Designing a nanobody against a DUF370 protein

The target is a DUF370 domain-containing protein from Clostridia: MYLHVGTGKIVRKKEIIGIFDLDKTTISPITKNFLSQSEKNGKVCSVNNDIPRSFVLTENGMIYISQISSQAITARAEKR

The starting nanobody, numbered sequentially rather than by an antibody scheme: EVQLVESGGGLVQAGGSLRLSCVASGIILGDSLNAWYRQPPGNERDWVATILLSKPFYADSVKGRFTVSRDNAKNTLYLQMNSLEPEDTATYYCWDQDNDIWGQGTLVTVSS

Predicted complex (target, then binder):
């Protein structure tokens, strides 16, 4: 069972830990530090070069930055 | 006390280049989400470019011509604008998402 997170990128729904907003909410210092450390470990993937609206965290620690809003990704996940 | 100040705008011929700077004071830009927007005369403010962590993102209209970067030691966001077109004429604003603050803007005029 798979979920599109933008630009043909798909992830298994079971592997999703969380879906987070980037464009409407102040990002906490804890979240910024987590993202920064994840990037240093090669765990951050931008699915395209469009405006970043959300990120998706998966069980293996990969973070996918997406132009699709967190609400839209959540709605896609819940349809299954 | 907390502000973003853009500079580097001006009049330039089509095909020319400009480098915009946005200096932050009272806040630290760091690894947060920072962006450039532009407002053409008589129009709405449009997204131009974003930098998040070390990753840049661009509107389709500026891809390959504009480069966003951030120098954390200088607490400054940059926009390098190459191959400028008259349609790039606008007031350019920088934005810091964490504090939801905007600069005053710097005017770029591209003549044909």
């Amino acid at each position: 069972m798979y979920l599109h997170v933008g630009t043909g990128k798909i992830v298994r729904k079971k592997e999703i830990i969380g879906i987070f907003d980037l464009d409407k909410t102040t990002i906490s210092p804890i979240t910024k530090n987590f993202l920064s450390q994840s990037e240093k470990n090669g765990k951050v993937c931008s699915v395209n070069n469009d405006i970043p609206r959300s990120f998706v965290l998966t069980e293996n620690g990969m973070i996918y930055i997406s132009q699709i809003s967190s609400q839209a990704i959540t709605a896609r996940a819940e349809k299954r | 006390e907390v502000q973003l100040v853009e500079s580097g705008g001006g009049l330039v011929q089509a095909g020319g280049s400009l480098r915009l700077s946005c200096v932050a004071s009272g806040i630290i830009l760091g690894d947060s989400l920072n962006a450039w927007y532009r407002q053409p005369p008589g129009n709405e403010r449009d997204w131009v470019a974003t930098i998040l962590l070390s990753k840049p993102f661009y509107a389709d209209s500026v891809k390959g011509r504009f480069t966003v970067s951030r120098d954390n030691a200088k607490n400054t966001l940059y926009l390098q604008m190459n191959s400028l077109e008259p349609e790039d004429t606008a007031t350019y604003y920088c934005w810091d998402q964490d504090n939801d603050i905007w600069g005053q803007g710097t005017l770029v005029t591209v003549s044909s």

All structures and outcomes here are predicted by a model, and none has been checked by experiment.

What does L52V do in the binder's CDR2 loop? Computed binding goes down. Leu52 rests against the target's Leu22 and Ile65, and the shorter valine may not reach these hydrophobic residues, though the model gives no reliable pose to confirm it. The starting design remains the incumbent, the best so far.

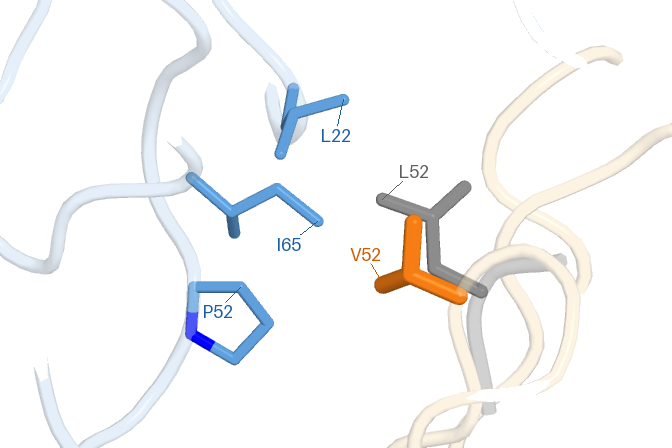
L52V near Leu22, Pro52 and Ile65, with the old side chain in gray, the new in orange and target residues in blue. Throughout, dashed lines are the polar contacts of just the one model drawn; some don't hold up in repeat predictions, and the text doesn't count them.

How about Q97G+D98I in CDR3? The pair is predicted to bind far worse and is dropped. Binder Gln97 hydrogen-bonds to the backbone of target Leu22 and Thr25, while Asp98 makes a salt bridge with target Lys32. The variant cannot be placed with confidence, but neither new residue has a side chain capable of these polar interactions.

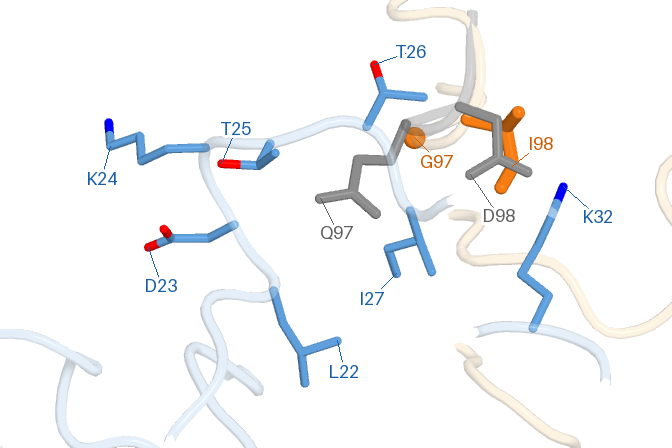
Q97G+D98I laid onto the earlier pose, near target Leu22, Thr25, Thr26 and Lys32.

What happens with K55L+D100R? Computed binding goes up, making this the new incumbent. In CDR2, Lys55 lay against target Val44, whereas Leu55 lies against Glu39. In CDR3, Asp100 had no lasting contact, whereas the longer Arg100 hydrogen-bonds to the backbone of target Lys24. Either change could account for the gain.

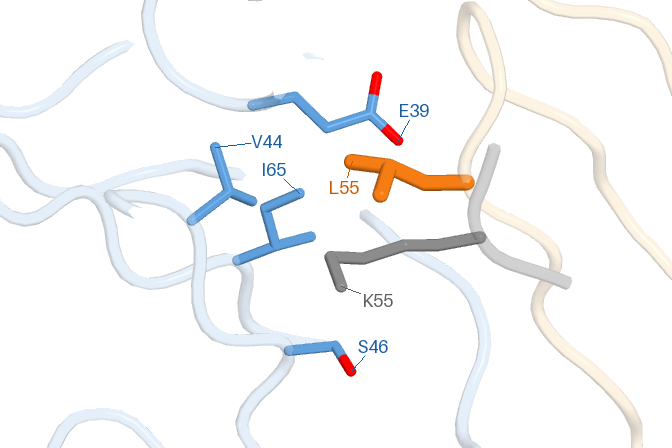
K55L beside target Glu39 and Val44.

How does D31R fare in CDR1? It is predicted to diminish binding and is not kept. Binder Asp31 only grazes target Lys32, while arginine presses against it, bringing positive charges together. That repulsion probably outweighs the added packing, including that of binder Arg100 against target Lys24.

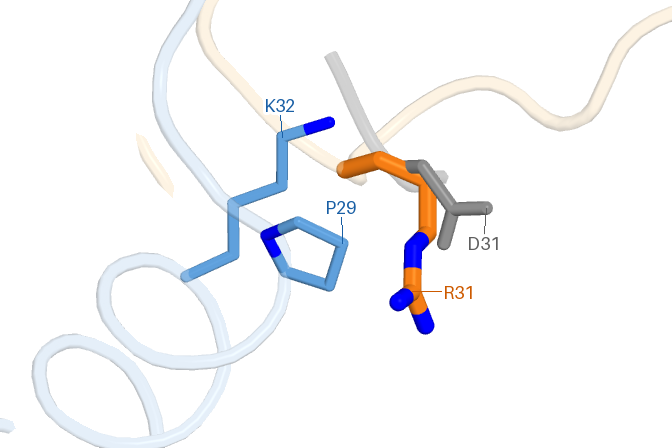
D31R beside target Pro29 and Lys32.

And L33Y, in the same loop? This step is predicted to be beneficial, and Tyr33 joins the incumbent. Leu33 made only glancing contact with target Leu22 and Pro52. Tyrosine sits against Pro52 and hydrogen-bonds to its backbone, suggesting that a ring with a polar tip suits this loosely filled spot.

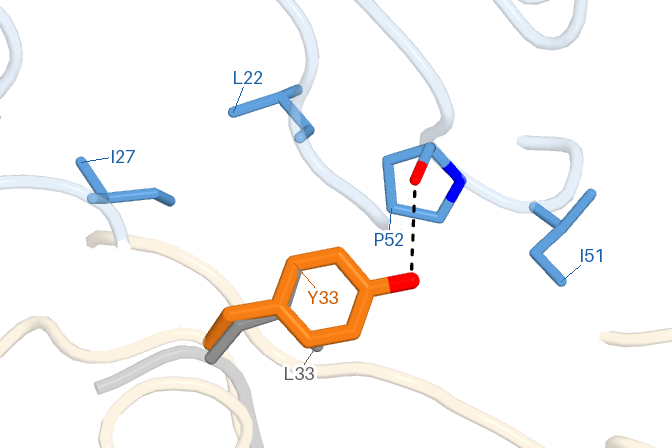
L33Y among target Leu22, Ile27 and Pro52.

What comes of L53F+F57I in CDR2? The variant is less likely to bind, by the model, and is set aside. Binder residue 53 shifts from target Leu35, Ser36 and Glu39 to Ile27, Lys32 and Leu35. Binder Phe57 covered target Ser46, Asn49, Asp50, Pro52 and Ile65, of which isoleucine keeps only Ser46 and Pro52. Elsewhere, a hydrogen bond to target Asn49 appears, but others to Lys32, Ser36 and Glu39 vanish.

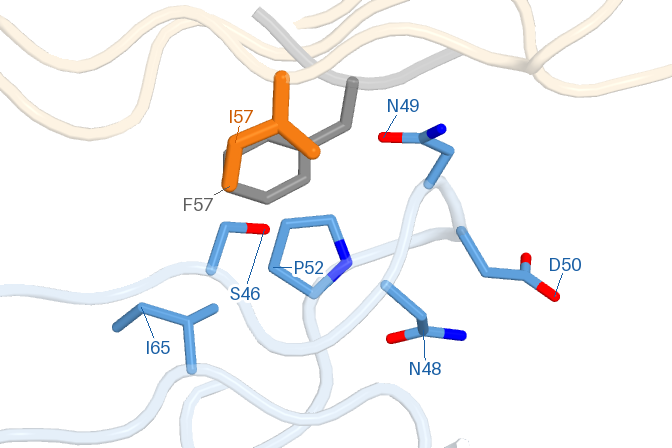
F57I near target Ser46, Asn49, Pro52 and Ile65.

Where does F57V+Y58H lead? Computed binding falls sharply, so the incumbent stands. The small valine touches only target Asn49 and Pro52, and the backbone-to-backbone hydrogen bond between binder Tyr58 and target Asn49 fades to a faint contact with histidine. Both losses may contribute.

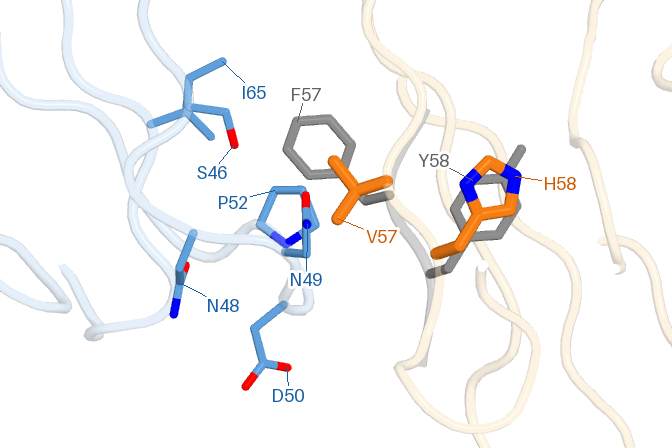
F57V+Y58H near target Ser46, Asn49 and Pro52.

What about F57R alone? It is predicted to be strongly deleterious and is discarded. The model finds no dependable pose, but a flexible, charged chain is plausibly a poor substitute for a flat ring against target Pro52 and Ile65.

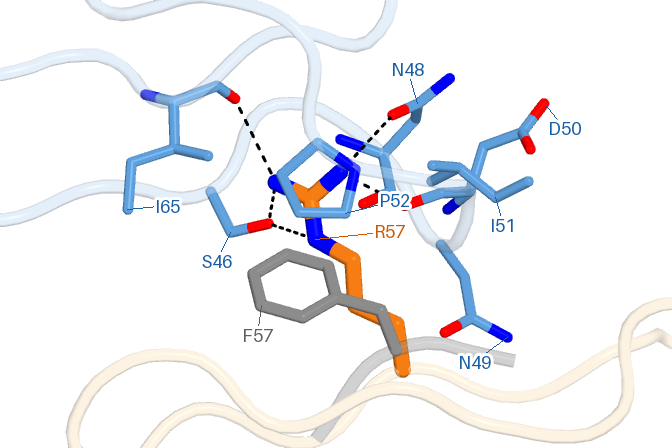
F57R near target Ser46, Asp50, Pro52 and Ile65.

How does S54Q+F57D compare with the incumbent? It is predicted to bind far worse and goes no further. Binder Ser54 hydrogen-bonds to target Glu39 through both backbone and side chain. Glutamine may be too long for that arrangement, and aspartate puts a charge where the Phe57 ring sat. With the variant's placement uncertain, both reasons are conjecture.

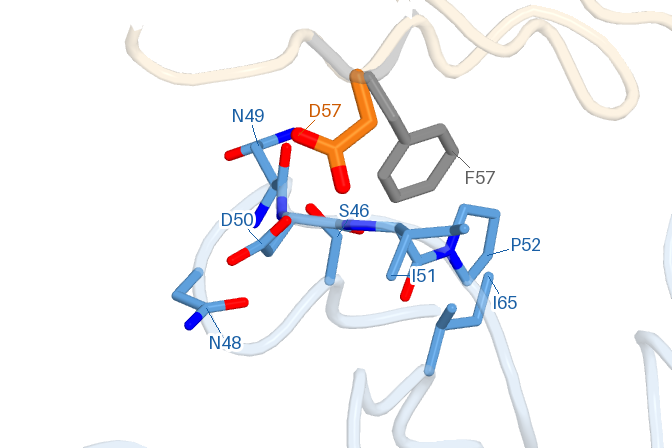
F57D laid onto the earlier pose, near target Asp50, Pro52 and Ile65.

What is the effect of Y33R? Computed binding drops, and tyrosine stays. Arginine gives up target Pro52 to hydrogen-bond with the backbone of Leu22 and Thr25 and lean on Ile27. Meanwhile, binder Asp31 and Ser32 lose their hydrogen bonds to target Ser36 and Lys32, so the new bonds seem to come at the neighbors' expense.

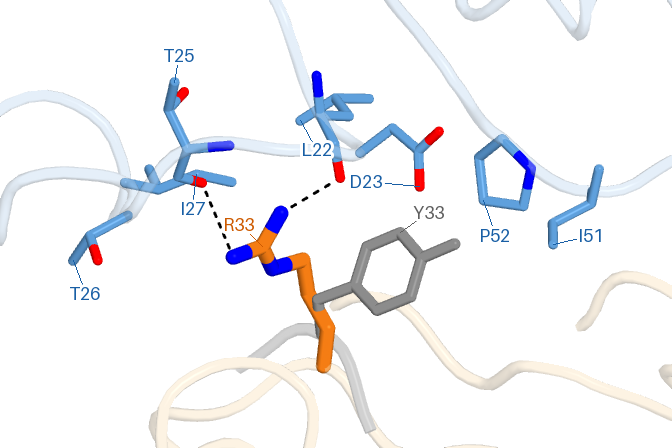
Y33R among target Leu22, Thr25, Ile27 and Pro52.

What does Y33F+D98W bring? The pair is predicted to diminish binding and is left behind. Phe33 still meets target Pro52 but lacks the hydroxyl that bonded to its backbone. Trp98 spreads over target Leu22, Ile27, Lys32 and Leu35, giving up the Lys32 salt bridge and a backbone hydrogen bond to Thr26. The extra packing apparently does not repay the lost polar contacts.

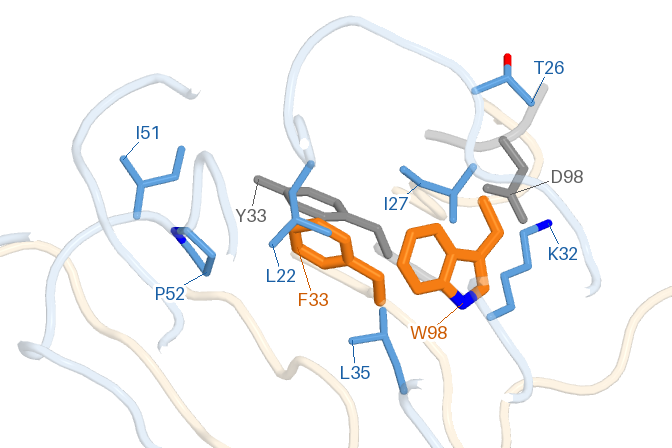
Y33F+D98W near target Leu22, Thr26, Lys32 and Pro52.

And Y33D+L52V? By the model, this variant is much less likely to bind, and the incumbent holds. No trustworthy pose emerges. L52V was already unfavorable alone in the starting design, and removing the ring that meets target Pro52 probably adds to the cost.

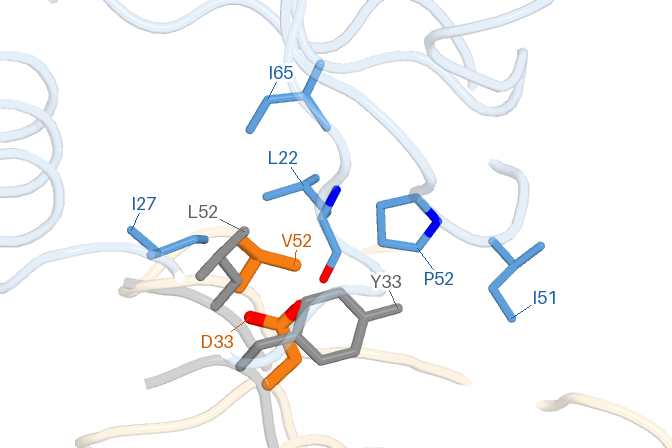
Y33D+L52V near target Leu22, Pro52 and Ile65.

How does L53R play out? Computed binding goes down steeply, and the change is rejected. Binder Leu53 lies along a target helix at Leu35, Ser36 and Glu39. Arginine hydrogen-bonds to Ser36 but comes close to target Lys40, which likely repels it. Binder Ser54 and Tyr58 also lose their backbone hydrogen bonds to target Glu39 and Asn49.

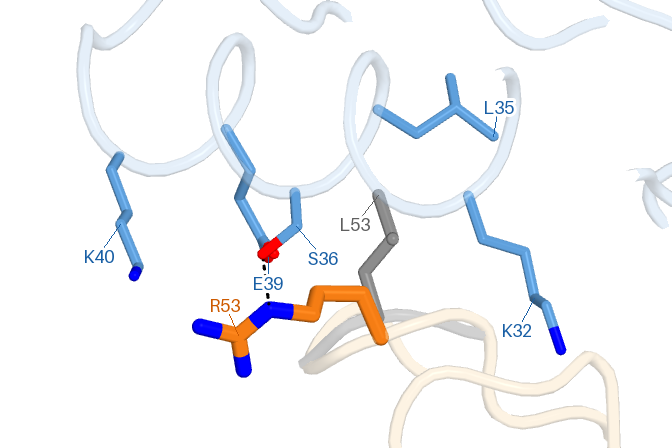
L53R beside target Ser36, Glu39 and Lys40.

What of L53Y? It is predicted to bind worse, so leucine remains. Tyrosine keeps target Leu35 and Ser36 but loses Glu39, and the backbone bond from binder Ser54 to Glu39 goes too, although binder Lys63 gains a bond to target Asn49. The Ser54 bond is missing in the variants with phenylalanine, arginine and tyrosine at 53, which suggests that larger side chains push this loop out of position.

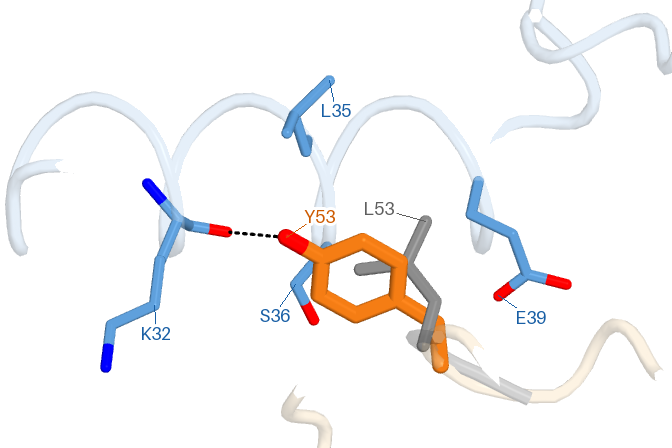
L53Y beside target Leu35, Ser36 and Glu39.

What follows from D31S? The change is predicted to be neutral, and the incumbent keeps Asp31. Its hydrogen bond to target Ser36 dwindles to a light touch with serine, while binder Lys63 picks up contact with target Asn49. The bond may be worth little, or its loss may be offset.

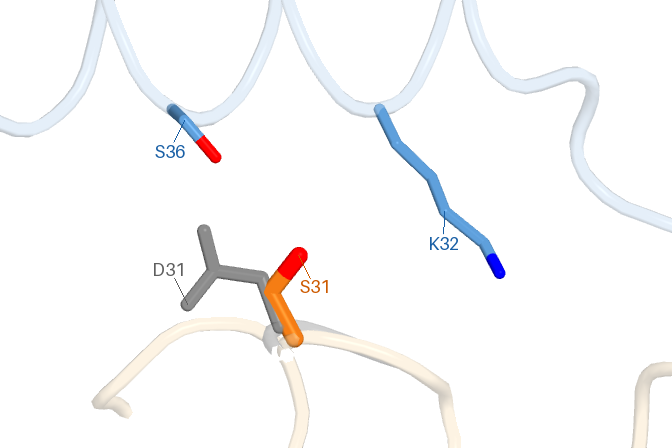
D31S beside target Lys32 and Ser36.

How does G30E+S54T turn out? This step is predicted to boost binding, and both changes carry forward. Glu30 just brushes target Lys32, where glycine had no stable contact. Thr54 preserves serine's hydrogen bonds to target Glu39 and adds packing against it, presumably through its extra methyl group. Elsewhere, binder Tyr33 gains contact with target Ile27, while Asp98 lets go of target Thr26. Neither change can be credited alone.

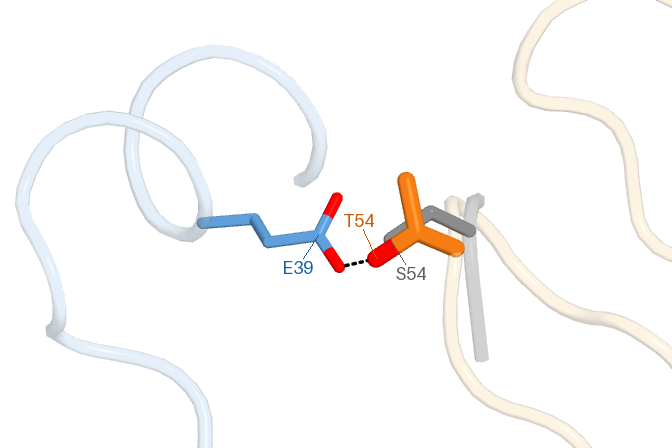
S54T beside target Glu39.

What does F57Y do? Computed binding rises, and the variant becomes the incumbent. Tyrosine stays against target Ser46, Asn49 and Pro52 and adds a hydrogen bond to Ser46, though it no longer contacts Asp50 or Ile65. Since every variant without a ring here fared worse, this position seems to favor an aromatic side chain, with the hydroxyl a useful addition.

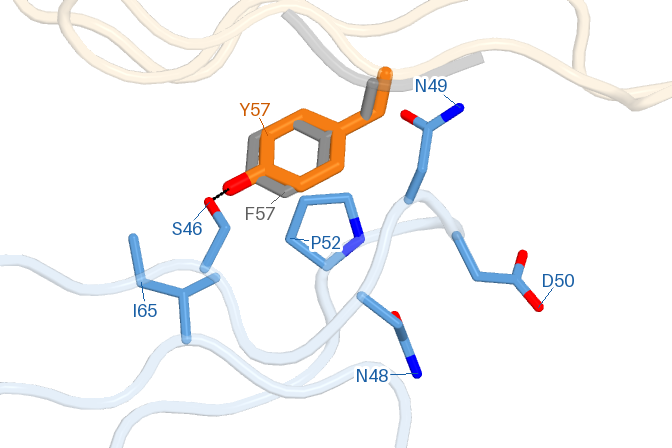
F57Y near target Ser46, Asn49 and Pro52.

The best design overall carries G30E+L33Y+S54T+K55L+F57Y+D100R and is predicted to bind far better than the start, with a confidently modelled interface: EVQLVESGGGLVQAGGSLRLSCVASGIILEDSYNAWYRQPPGNERDWVATILLTLPYYADSVKGRFTVSRDNAKNTLYLQMNSLEPEDTATYYCWDQDNRIWGQGTLVTVSS

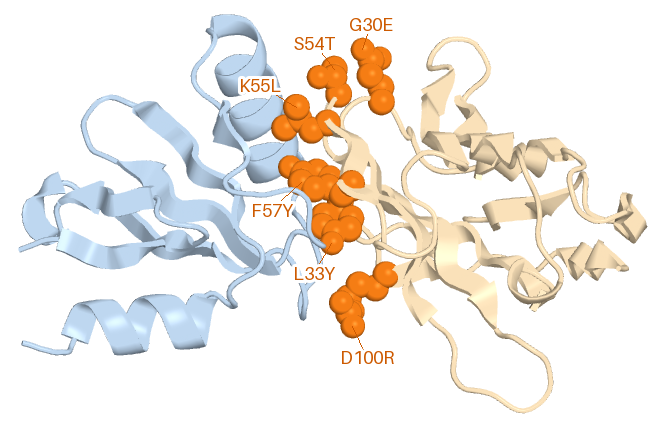
The final complex, with the target in pale blue, the binder in pale orange and side chains that differ from the start as orange spheres.

For this target, the predictions favor tyrosines at binder positions 33 and 57, each resting on target Pro52 and adding a hydrogen bond. Around them, binder Trp47 covers target Asp50 and Ile51, and Leu52 meets target Pro52 and Ile65. Against the target helix, they favor leucine at binder position 53 and a small hydroxyl-bearing residue at 54 to bond with target Glu39. CDR3 does best as a polar loop, with Gln97, Asp98 and Arg100 hydrogen-bonding to the target backbone between Leu22 and Ile27, although none of these positions was changed in isolation.

The predictions argue against removing the ring at binder position 33 or 57, shortening Leu52, enlarging Leu53, or trading the polar CDR3 residues for hydrophobic ones. They also disfavor positive charge at binder positions 31 and 53, where it would face the target's Lys32 and Lys40.